# Side-chain swaps in a nanobody against a Pedobacter response regulator

Target sequence: MMKKSIYVLEDEAVLRELFTYLLSQDGFQVSAYPNATTFHAALGQHDLPDMMLLDVCLPDGNGADICKELKSHKQTKDIPILIMSATDDLLSIKIESSADDHLEKPFDIDTFKEKTRKLASMTVRL

Starting nanobody (VHH): QVQLVESGGGLVQAGGSLRLSCAASGSISSAMAMGWYRQAPGKQRELVAAITNSDDIYYADSVKGRFTLSRDNAKNTVYLQMNSLKPEDTAVYYCNVAYSREYWGQGTQVTVSS

Computed backbone of the complex, before any changes:
Amino acid sequence: MMKKSIYVLEDEAVLRELFTYLLSQDGFQVSAYPNATTFHAALGQHDLPDMMLLDVCLPDGNGADICKELKSHKQTKDIPILIMSATDDLLSIKIESSADDHLEKPFDIDTFKEKTRKLASMTVRL
Amino acid sequence: QVQLVESGGGLVQAGGSLRLSCAASGSISSAMAMGWYRQAPGKQRELVAAITNSDDIYYADSVKGRFTLSRDNAKNTVYLQMNSLKPEDTAVYYCNVAYSREYWGQGTQVTVSS
Repeated sequence: MMKKSIYVLEDEAVLRELFTYLLSQDGFQVSAYPNATTFHAALGQHDLPDMMLLDVCLPDGNGADICKELKSHKQTKDIPILIMSATDDLLSIKIESSADDHLEKPFDIDTFKEKTRKLASMTVRL
Repeated sequence: QVQLVESGGGLVQAGGSLRLSCAASGSISSAMAMGWYRQAPGKQRELVAAITNSDDIYYADSVKGRFTLSRDNAKNTVYLQMNSLKPEDTAVYYCNVAYSREYWGQGTQVTVSS
């Protein structure tokens, strides 16, 4: 059985490391990126992931804008995307970016696991 | 702003034990995760042990079976019980608590002599 792959875009090193551990324990193949630049380079160089986890606030960009752009392209629009941020407006941001789901920081880790598992089960490859 | 105060470090002979404590100025029940990192001279900081708000516990392979992480939400304190210490455990140990952003303590030195 091939593992499902996930790209994680999170600029805080501790959280990025923790998410990598938790997702790997759940059977994902995880590729984690600290900024928008390295994330975009990976999308251009490698096979696309089965899902993505994007932090909205990034040192060199905005994860919601990245999500919106990914959802506008035929090759990436069907990849499930979970966005996360500390902002009070995250639901509005999720709607405007066309993200598949959202998590407001700080969140319950059980909720994180439930949402990532749910989105992974919805992955459609053509 | 959250402040973290580590204590319990020191000098110990190999095979000995130490108990580290990290007291937080705010409630740790609202944190996503908390734990301990360490940094030895000339090395990158590494995750030693972490516990999530759903009680998942991570231990680095190098400490598994020797270190035990626990927390007391009523005291807003995280503990690291370190048994069977080895010279390679010598490092500065840092407490970390992740709310919407992460907070770090100032570190406590652990030195294990042979």

The target is a response regulator transcription factor from Pedobacter boryungensis, or possibly one domain of it. Its binding site includes helical residues from Val14 to Leu22 and a stretch from Lys105 to Lys113 that runs from loop into helix. Hydrophobic side chains such as Val14, Leu15, Tyr21 and Ile109 lie among charged ones such as Glu12, Asp108 and Asp110.

All structures and outcomes here are computed predictions, not measurements. Residues are numbered sequentially along each chain, without antibody-specific numbering. Each variant is built on and compared with the working design, the best one up to that point.

## 1. Ser30 to Arg and Ala98 to Val

What happens when the binder's Ser30 in CDR1 becomes Arg and its Ala98 in CDR3 becomes Val?

Predicted binding is stronger, and both swaps enter the working design. Ala98 only grazes the target's Leu15, whereas valine rests against both Val14 and Leu15. Position 30 remains at the fringe of the target's Pro106 with either side chain. Fuller hydrophobic packing by valine is the likelier explanation, although the swaps are not tested separately. The binder's Leu47 also picks up a contact with the target's Glu17.

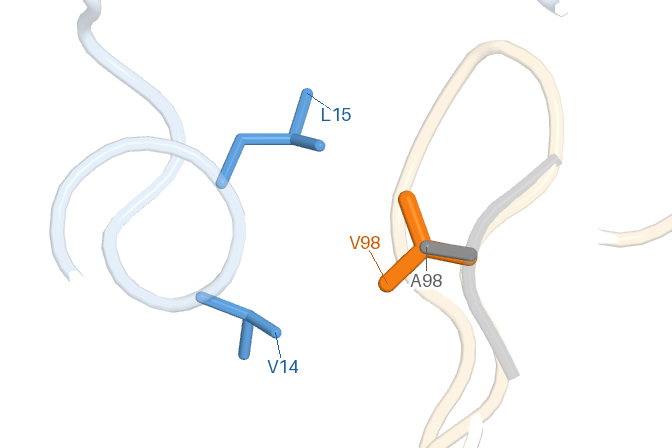
The binder's Ala98 to Val swap beside target Val14 and Leu15, with the old side chain in gray, the new one in orange and target residues in blue. Only one of the repeated predictions is pictured each time, with dashes for its possible hydrogen bonds; the text follows the consensus of the predictions, so the two can differ.

## 2. Asn53 to Glu

How does the binder fare with Asn53 to Glu in CDR2?

The modelled interaction gets much weaker, and the swap is dropped. Asn53 hydrogen-bonds to the target's backbone at Phe107 and Ile109, while the glutamate variant cannot be placed reliably. An amide can both donate and accept hydrogen bonds, but a carboxylate only accepts. Glutamate is also longer, so it probably fails to match this stretch of backbone.

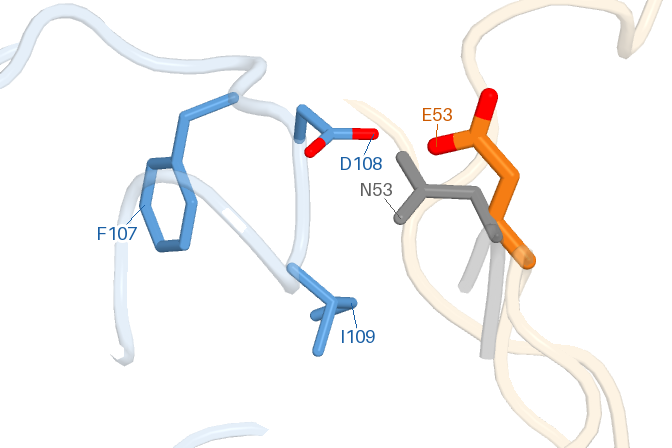
The binder's Asn53 to Glu swap near target Phe107, Asp108 and Ile109.

## 3. Thr52 to Val and Tyr58 to Phe

What follows from removing two CDR2 hydroxyls, with Thr52 to Val and Tyr58 to Phe?

The pair is expected to reduce affinity greatly, so neither is kept. Position 52 still touches the target's Ile109, and position 58 still meets its Tyr21. Elsewhere, the binder's Ser54 loses Ile109 and its Leu47 loses Glu17, while its Arg101 gains a salt bridge to the target's Glu12. These shifts do not clearly explain so large a loss, and neither swap can be blamed alone.

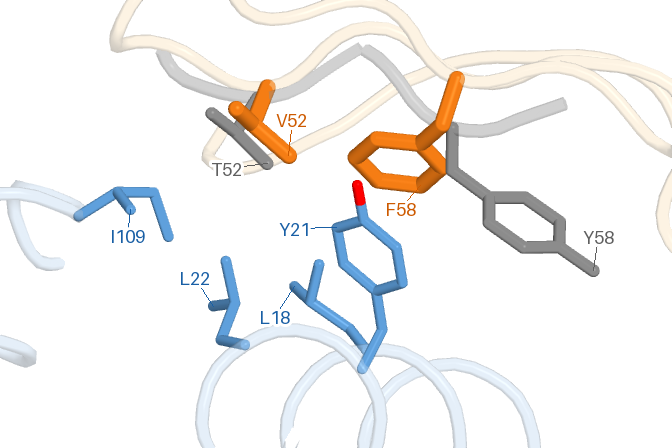
The binder's Thr52 to Val and Tyr58 to Phe swaps, with target Leu18, Tyr21, Leu22 and Ile109.

## 4. Ser54 to Lys and Tyr99 to Phe

What is the effect of Ser54 to Lys in CDR2 together with Tyr99 to Phe in CDR3?

This variant comes out far behind in the prediction and is set aside. In the working design, Ser54 sits against the target's Ile109 and Tyr99 just brushes its Pro106. The variant has no dependable docked arrangement. Lysine might seem suited to the target's nearby aspartates, but its long chain may not fit where serine does. That remains an inference, since two residues change.

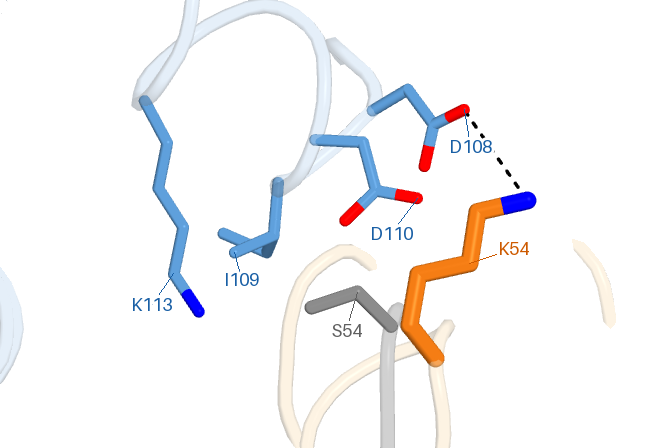
The binder's Ser54 to Lys swap among target Asp108, Ile109, Asp110 and Lys113.

## 5. Met32 to Ile

Does exchanging one hydrophobic residue for another, Met32 to Ile in CDR1, make a difference?

Predicted binding is weaker, and methionine stays. Met32 reaches the target's Leu15, Lys105, Pro106 and Phe107. Isoleucine keeps Pro106 and Phe107 and adds Ile109, but gives up Leu15 and Lys105. A flexible, unbranched chain seems to span this surface better than a shorter, branched one.

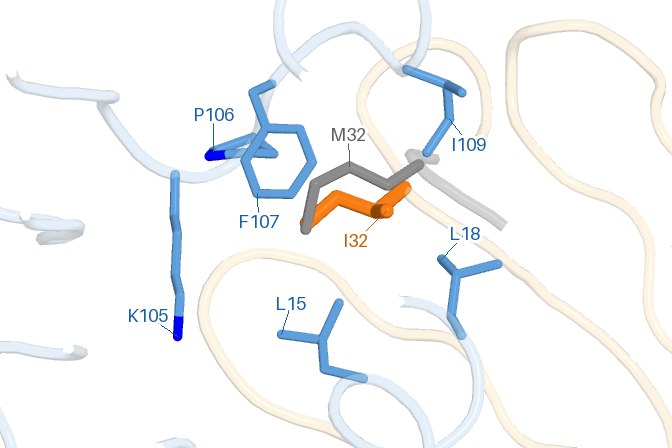
The binder's Met32 to Ile swap, with target Leu15, Leu18, Lys105, Pro106, Phe107 and Ile109.

## 6. Ser54 to Thr

What does one extra methyl group do, in Ser54 to Thr?

The modelled interaction becomes much weaker, so serine is retained. The binder's contact at this position moves from the target's Ile109 to Asp110. Since threonine still has a hydroxyl, the added bulk is the probable cause. Limited room here would also fit the result with lysine.

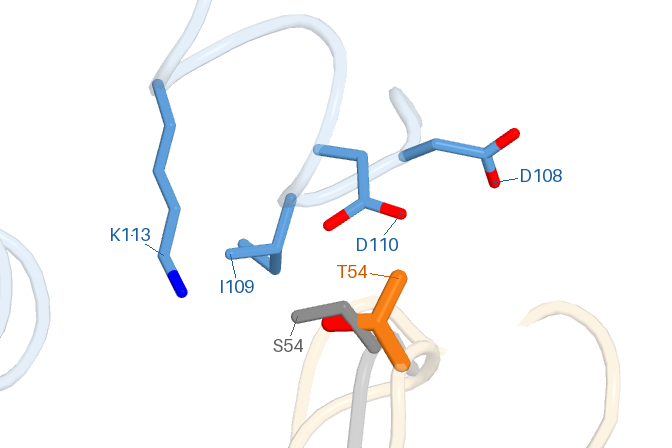
The binder's Ser54 to Thr swap near target Asp108, Ile109, Asp110 and Lys113.

## 7. Tyr58 to Ile

How does an aliphatic side chain compare with an aromatic one, in Tyr58 to Ile?

The variant comes out ahead in the prediction, and Ile58 joins the working design. Both side chains lie against the target's Tyr21. With isoleucine, the binder's Ser54 gains hydrogen bonds to the target's Asp108 and to both the side chain and backbone of Asp110. The smaller residue may let CDR2 settle more closely.

The binder's Leu47 loses Glu17, as it also does in variants 3, 5 and 6, so that contact is a poor guide to outcome.

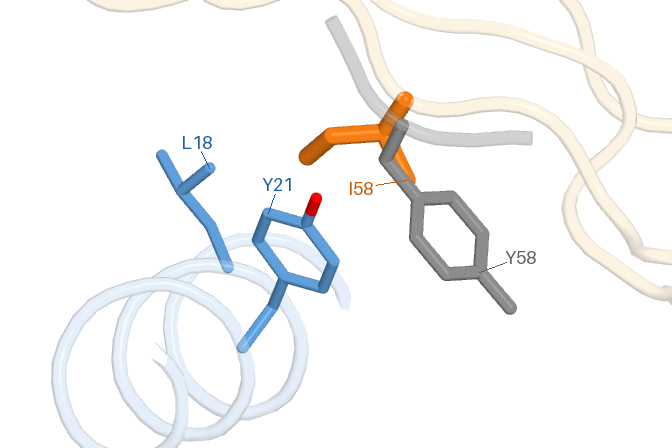
The binder's Tyr58 to Ile swap beside target Leu18 and Tyr21.

## 8. Asn53 to Tyr

What happens with a large polar aromatic in CDR2, Asn53 to Tyr?

Predicted binding is far weaker, and the swap is discarded. No trustworthy complex emerges to replace the one in which Asn53 bonds to the target's Phe107 and Ile109 backbone. Tyrosine can form hydrogen bonds, but its hydroxyl sits at the far end of a bulky ring, probably out of position to stand in for the amide.

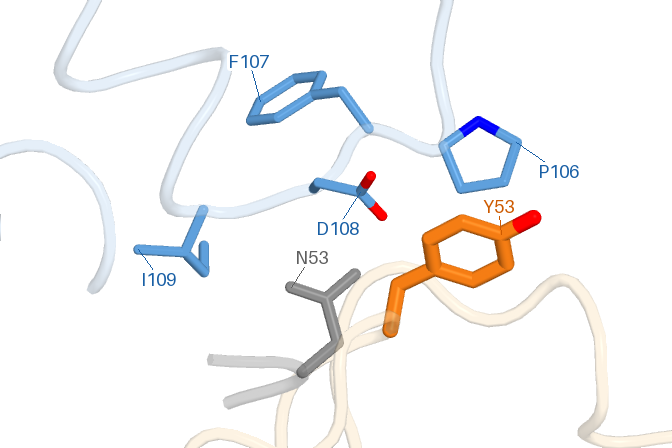
The binder's Asn53 to Tyr swap, with target Pro106, Phe107, Asp108 and Ile109.

## 9. Ile57 to Val

What comes of shortening a CDR2 side chain with Ile57 to Val?

Predicted binding is essentially unchanged, and the working design keeps Ile57. Either residue makes only glancing contact with the target's Tyr21, so the missing carbon presumably contributes little to the interface.

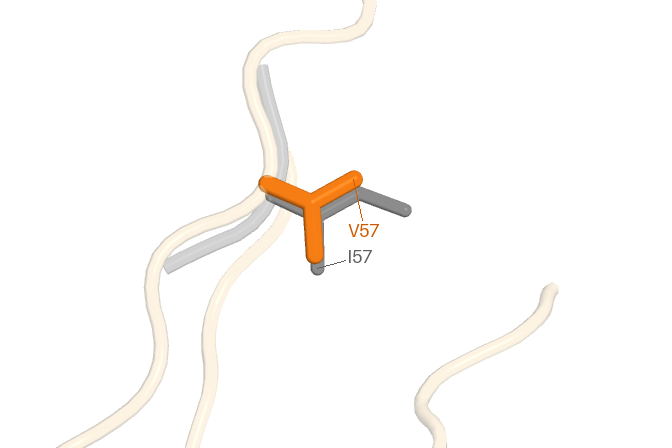
The binder's Ile57 to Val swap, with no target residue close enough to be drawn.

## 10. Ser100 to Asp

How does a negative charge in CDR3, Ser100 to Asp, affect the design?

The variant comes out level in the prediction and is not adopted. Like serine, aspartate touches the target's Lys105, but no salt bridge appears despite the opposite charges. The binder's Glu102 gains a hydrogen bond to the target's Ala13 backbone, while Ser54 loses its bonds to Asp108 and Asp110. Those Ser54 bonds may therefore matter less than variant 7 suggests.

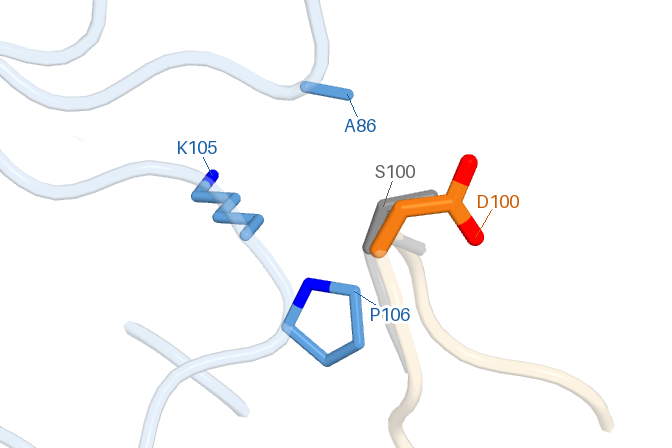
The binder's Ser100 to Asp swap near target Ala86, Lys105 and Pro106.

## 11. Thr52 to Asn

What is the result of Thr52 to Asn in CDR2?

This swap is expected to reduce affinity, so threonine remains. Both residues contact the target's Ile109. The side effects resemble those of variant 10, with the binder's Glu102 gaining Ala13 and its Ser54 losing some hydrogen bonds, so they hardly explain the decline. Since the variant containing Val52 also falls behind, threonine's combination of branching and a hydroxyl may matter.

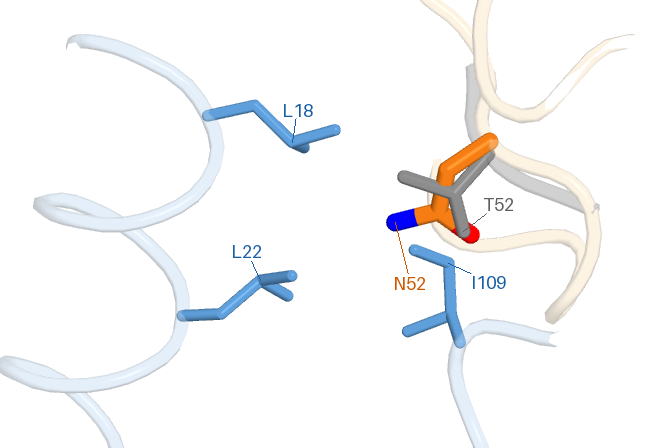
The binder's Thr52 to Asn swap, with target Leu18, Leu22 and Ile109.

## 12. Ser54 to Lys and Ile58 to Ala

How do Ser54 to Lys and Ile58 to Ala perform together in CDR2?

The modelled interaction gets much weaker, and both are rejected. In the working design, Ser54 nestles among the target's Asp108, Ile109 and Asp110, and Ile58 leans on Tyr21. The variant's placement is too uncertain to read contacts from. Lysine could crowd the first spot and alanine could leave a gap at the second. Both variants with Lys54 fare badly, though neither isolates it.

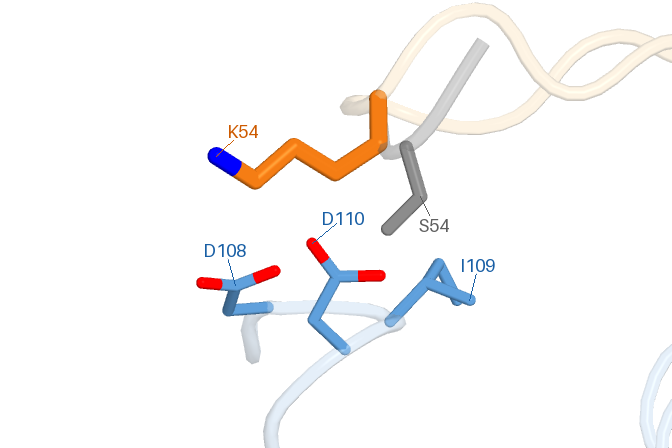
The binder's Ser54 to Lys swap beside target Asp108, Ile109 and Asp110.

## 13. Tyr99 to Asp

What happens when a ring gives way to a small acid in CDR3, Tyr99 to Asp?

The modelled interaction stays about as strong, and Tyr99 is kept. Aspartate makes fuller contact with the target's Pro106 than tyrosine does. Meanwhile, the binder's Met32 loses the target's Lys105, and Ser54 loses some hydrogen bonds. Tolerance of so different a residue suggests that position 99 carries little of the interface, which points further toward Lys54 as the trouble in variant 4.

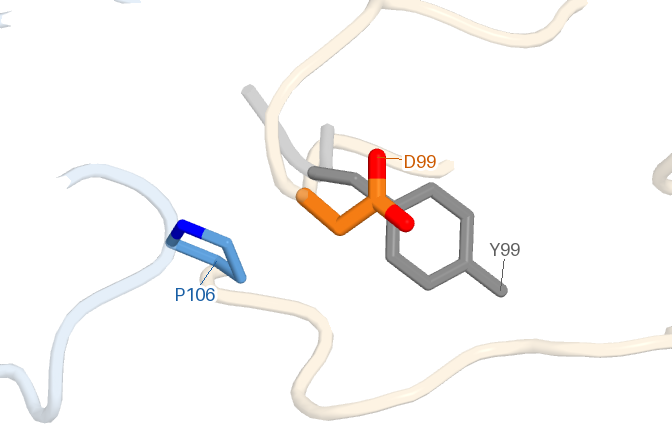
The binder's Tyr99 to Asp swap next to target Pro106.

## 14. Ser100 to Thr

What does an added methyl do in CDR3, with Ser100 to Thr?

Expected affinity is about the same, and serine stays. Threonine keeps the contact with the target's Lys105 and also reaches Ala86, without evident benefit. The same chemical change is very costly in the prediction at binder position 54, so position 100 appears to have more room.

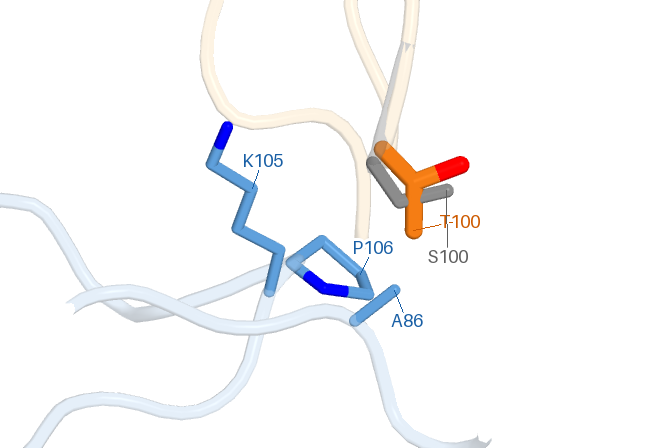
The binder's Ser100 to Thr swap near target Ala86, Lys105 and Pro106.

## 15. Asn53 to Phe

How does a nonpolar ring fare in CDR2, with Asn53 to Phe?

It falls far behind in the prediction and is not carried forward. Phenylalanine's side chain cannot reproduce the hydrogen bonds to the target's Phe107 and Ile109 backbone, and no convincing binding mode is found. Acidic, polar aromatic and nonpolar aromatic replacements all fare alike, suggesting that this spot needs a compact amide.

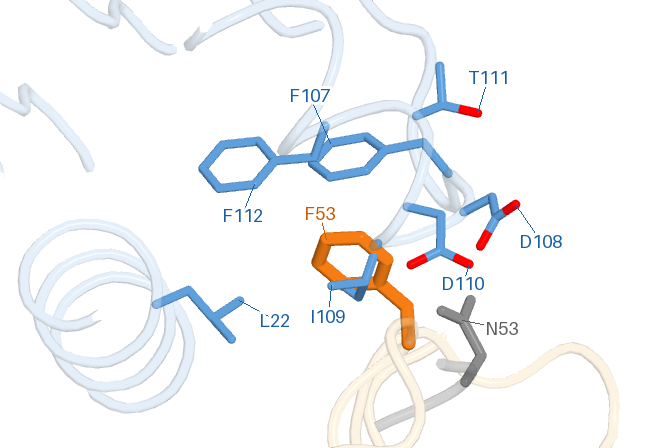
The binder's Asn53 to Phe swap, laid onto the earlier design's pose, with target Leu22 and Phe107 through Phe112.

## 16. Glu102 to Ala

What follows from trimming a CDR3 side chain with Glu102 to Ala?

The swap is expected to enhance affinity and enters the working design. Glu102 lies close to the target's Glu12, putting two negative charges together. Alanine keeps the contacts with Glu12 and Val14, and its backbone now hydrogen-bonds to Glu12. Relief of charge repulsion, together with that new bond, plausibly explains the gain.

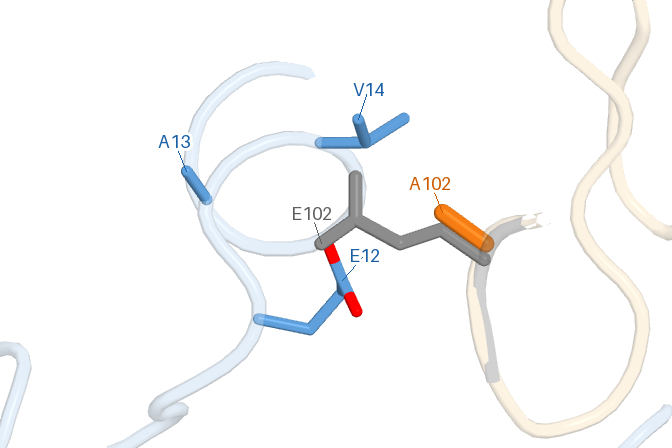
The binder's Glu102 to Ala swap beside target Glu12, Ala13 and Val14.

## The resulting design

Variant 16 is the best overall, carrying Ser30 to Arg, Ala98 to Val, Tyr58 to Ile and Glu102 to Ala. Its predicted binding is much stronger than that of the starting nanobody, and its interface is modelled with confidence.

Final sequence: QVQLVESGGGLVQAGGSLRLSCAASGSISRAMAMGWYRQAPGKQRELVAAITNSDDIIYADSVKGRFTLSRDNAKNTVYLQMNSLKPEDTAVYYCNVVYSRAYWGQGTQVTVSS

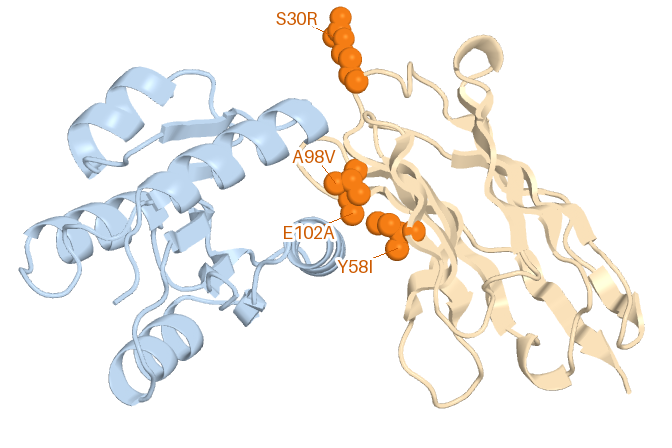
The whole final complex, with the target in pale blue, the binder in pale orange and side chains that differ from the start as orange spheres.

## What this target wants from a binder

The predictions favor a closely fitted CDR2 against the target's Phe107 and Ile109. The binder's Asn53 supplies hydrogen bonds to that backbone, flanked by Thr52 and a small Ser54, both touching Ile109. The binder's Asp56 forms a salt bridge with the target's Lys113, though no swap tests its importance.

The modelled interface also relies on hydrophobic contact of a suitable shape. The predictions prefer the binder's flexible Met32 across the target's Leu15, Pro106 and Phe107, and Ile58 over tyrosine against Tyr21. The binder's Val98, introduced alongside Arg30, covers the target's Val14 and Leu15, with Tyr37, Asn96 and Trp104 also gathered around Val14. Near the target's Glu12, a small neutral residue is favored at binder position 102.

Binder positions 57, 99 and 100 tolerate their individual swaps without a predicted gain. The predictions argue against replacing Asn53 or Thr52, enlarging Ser54, putting a branched residue such as isoleucine at position 32, or placing an acid at position 102 beside the target's Glu12.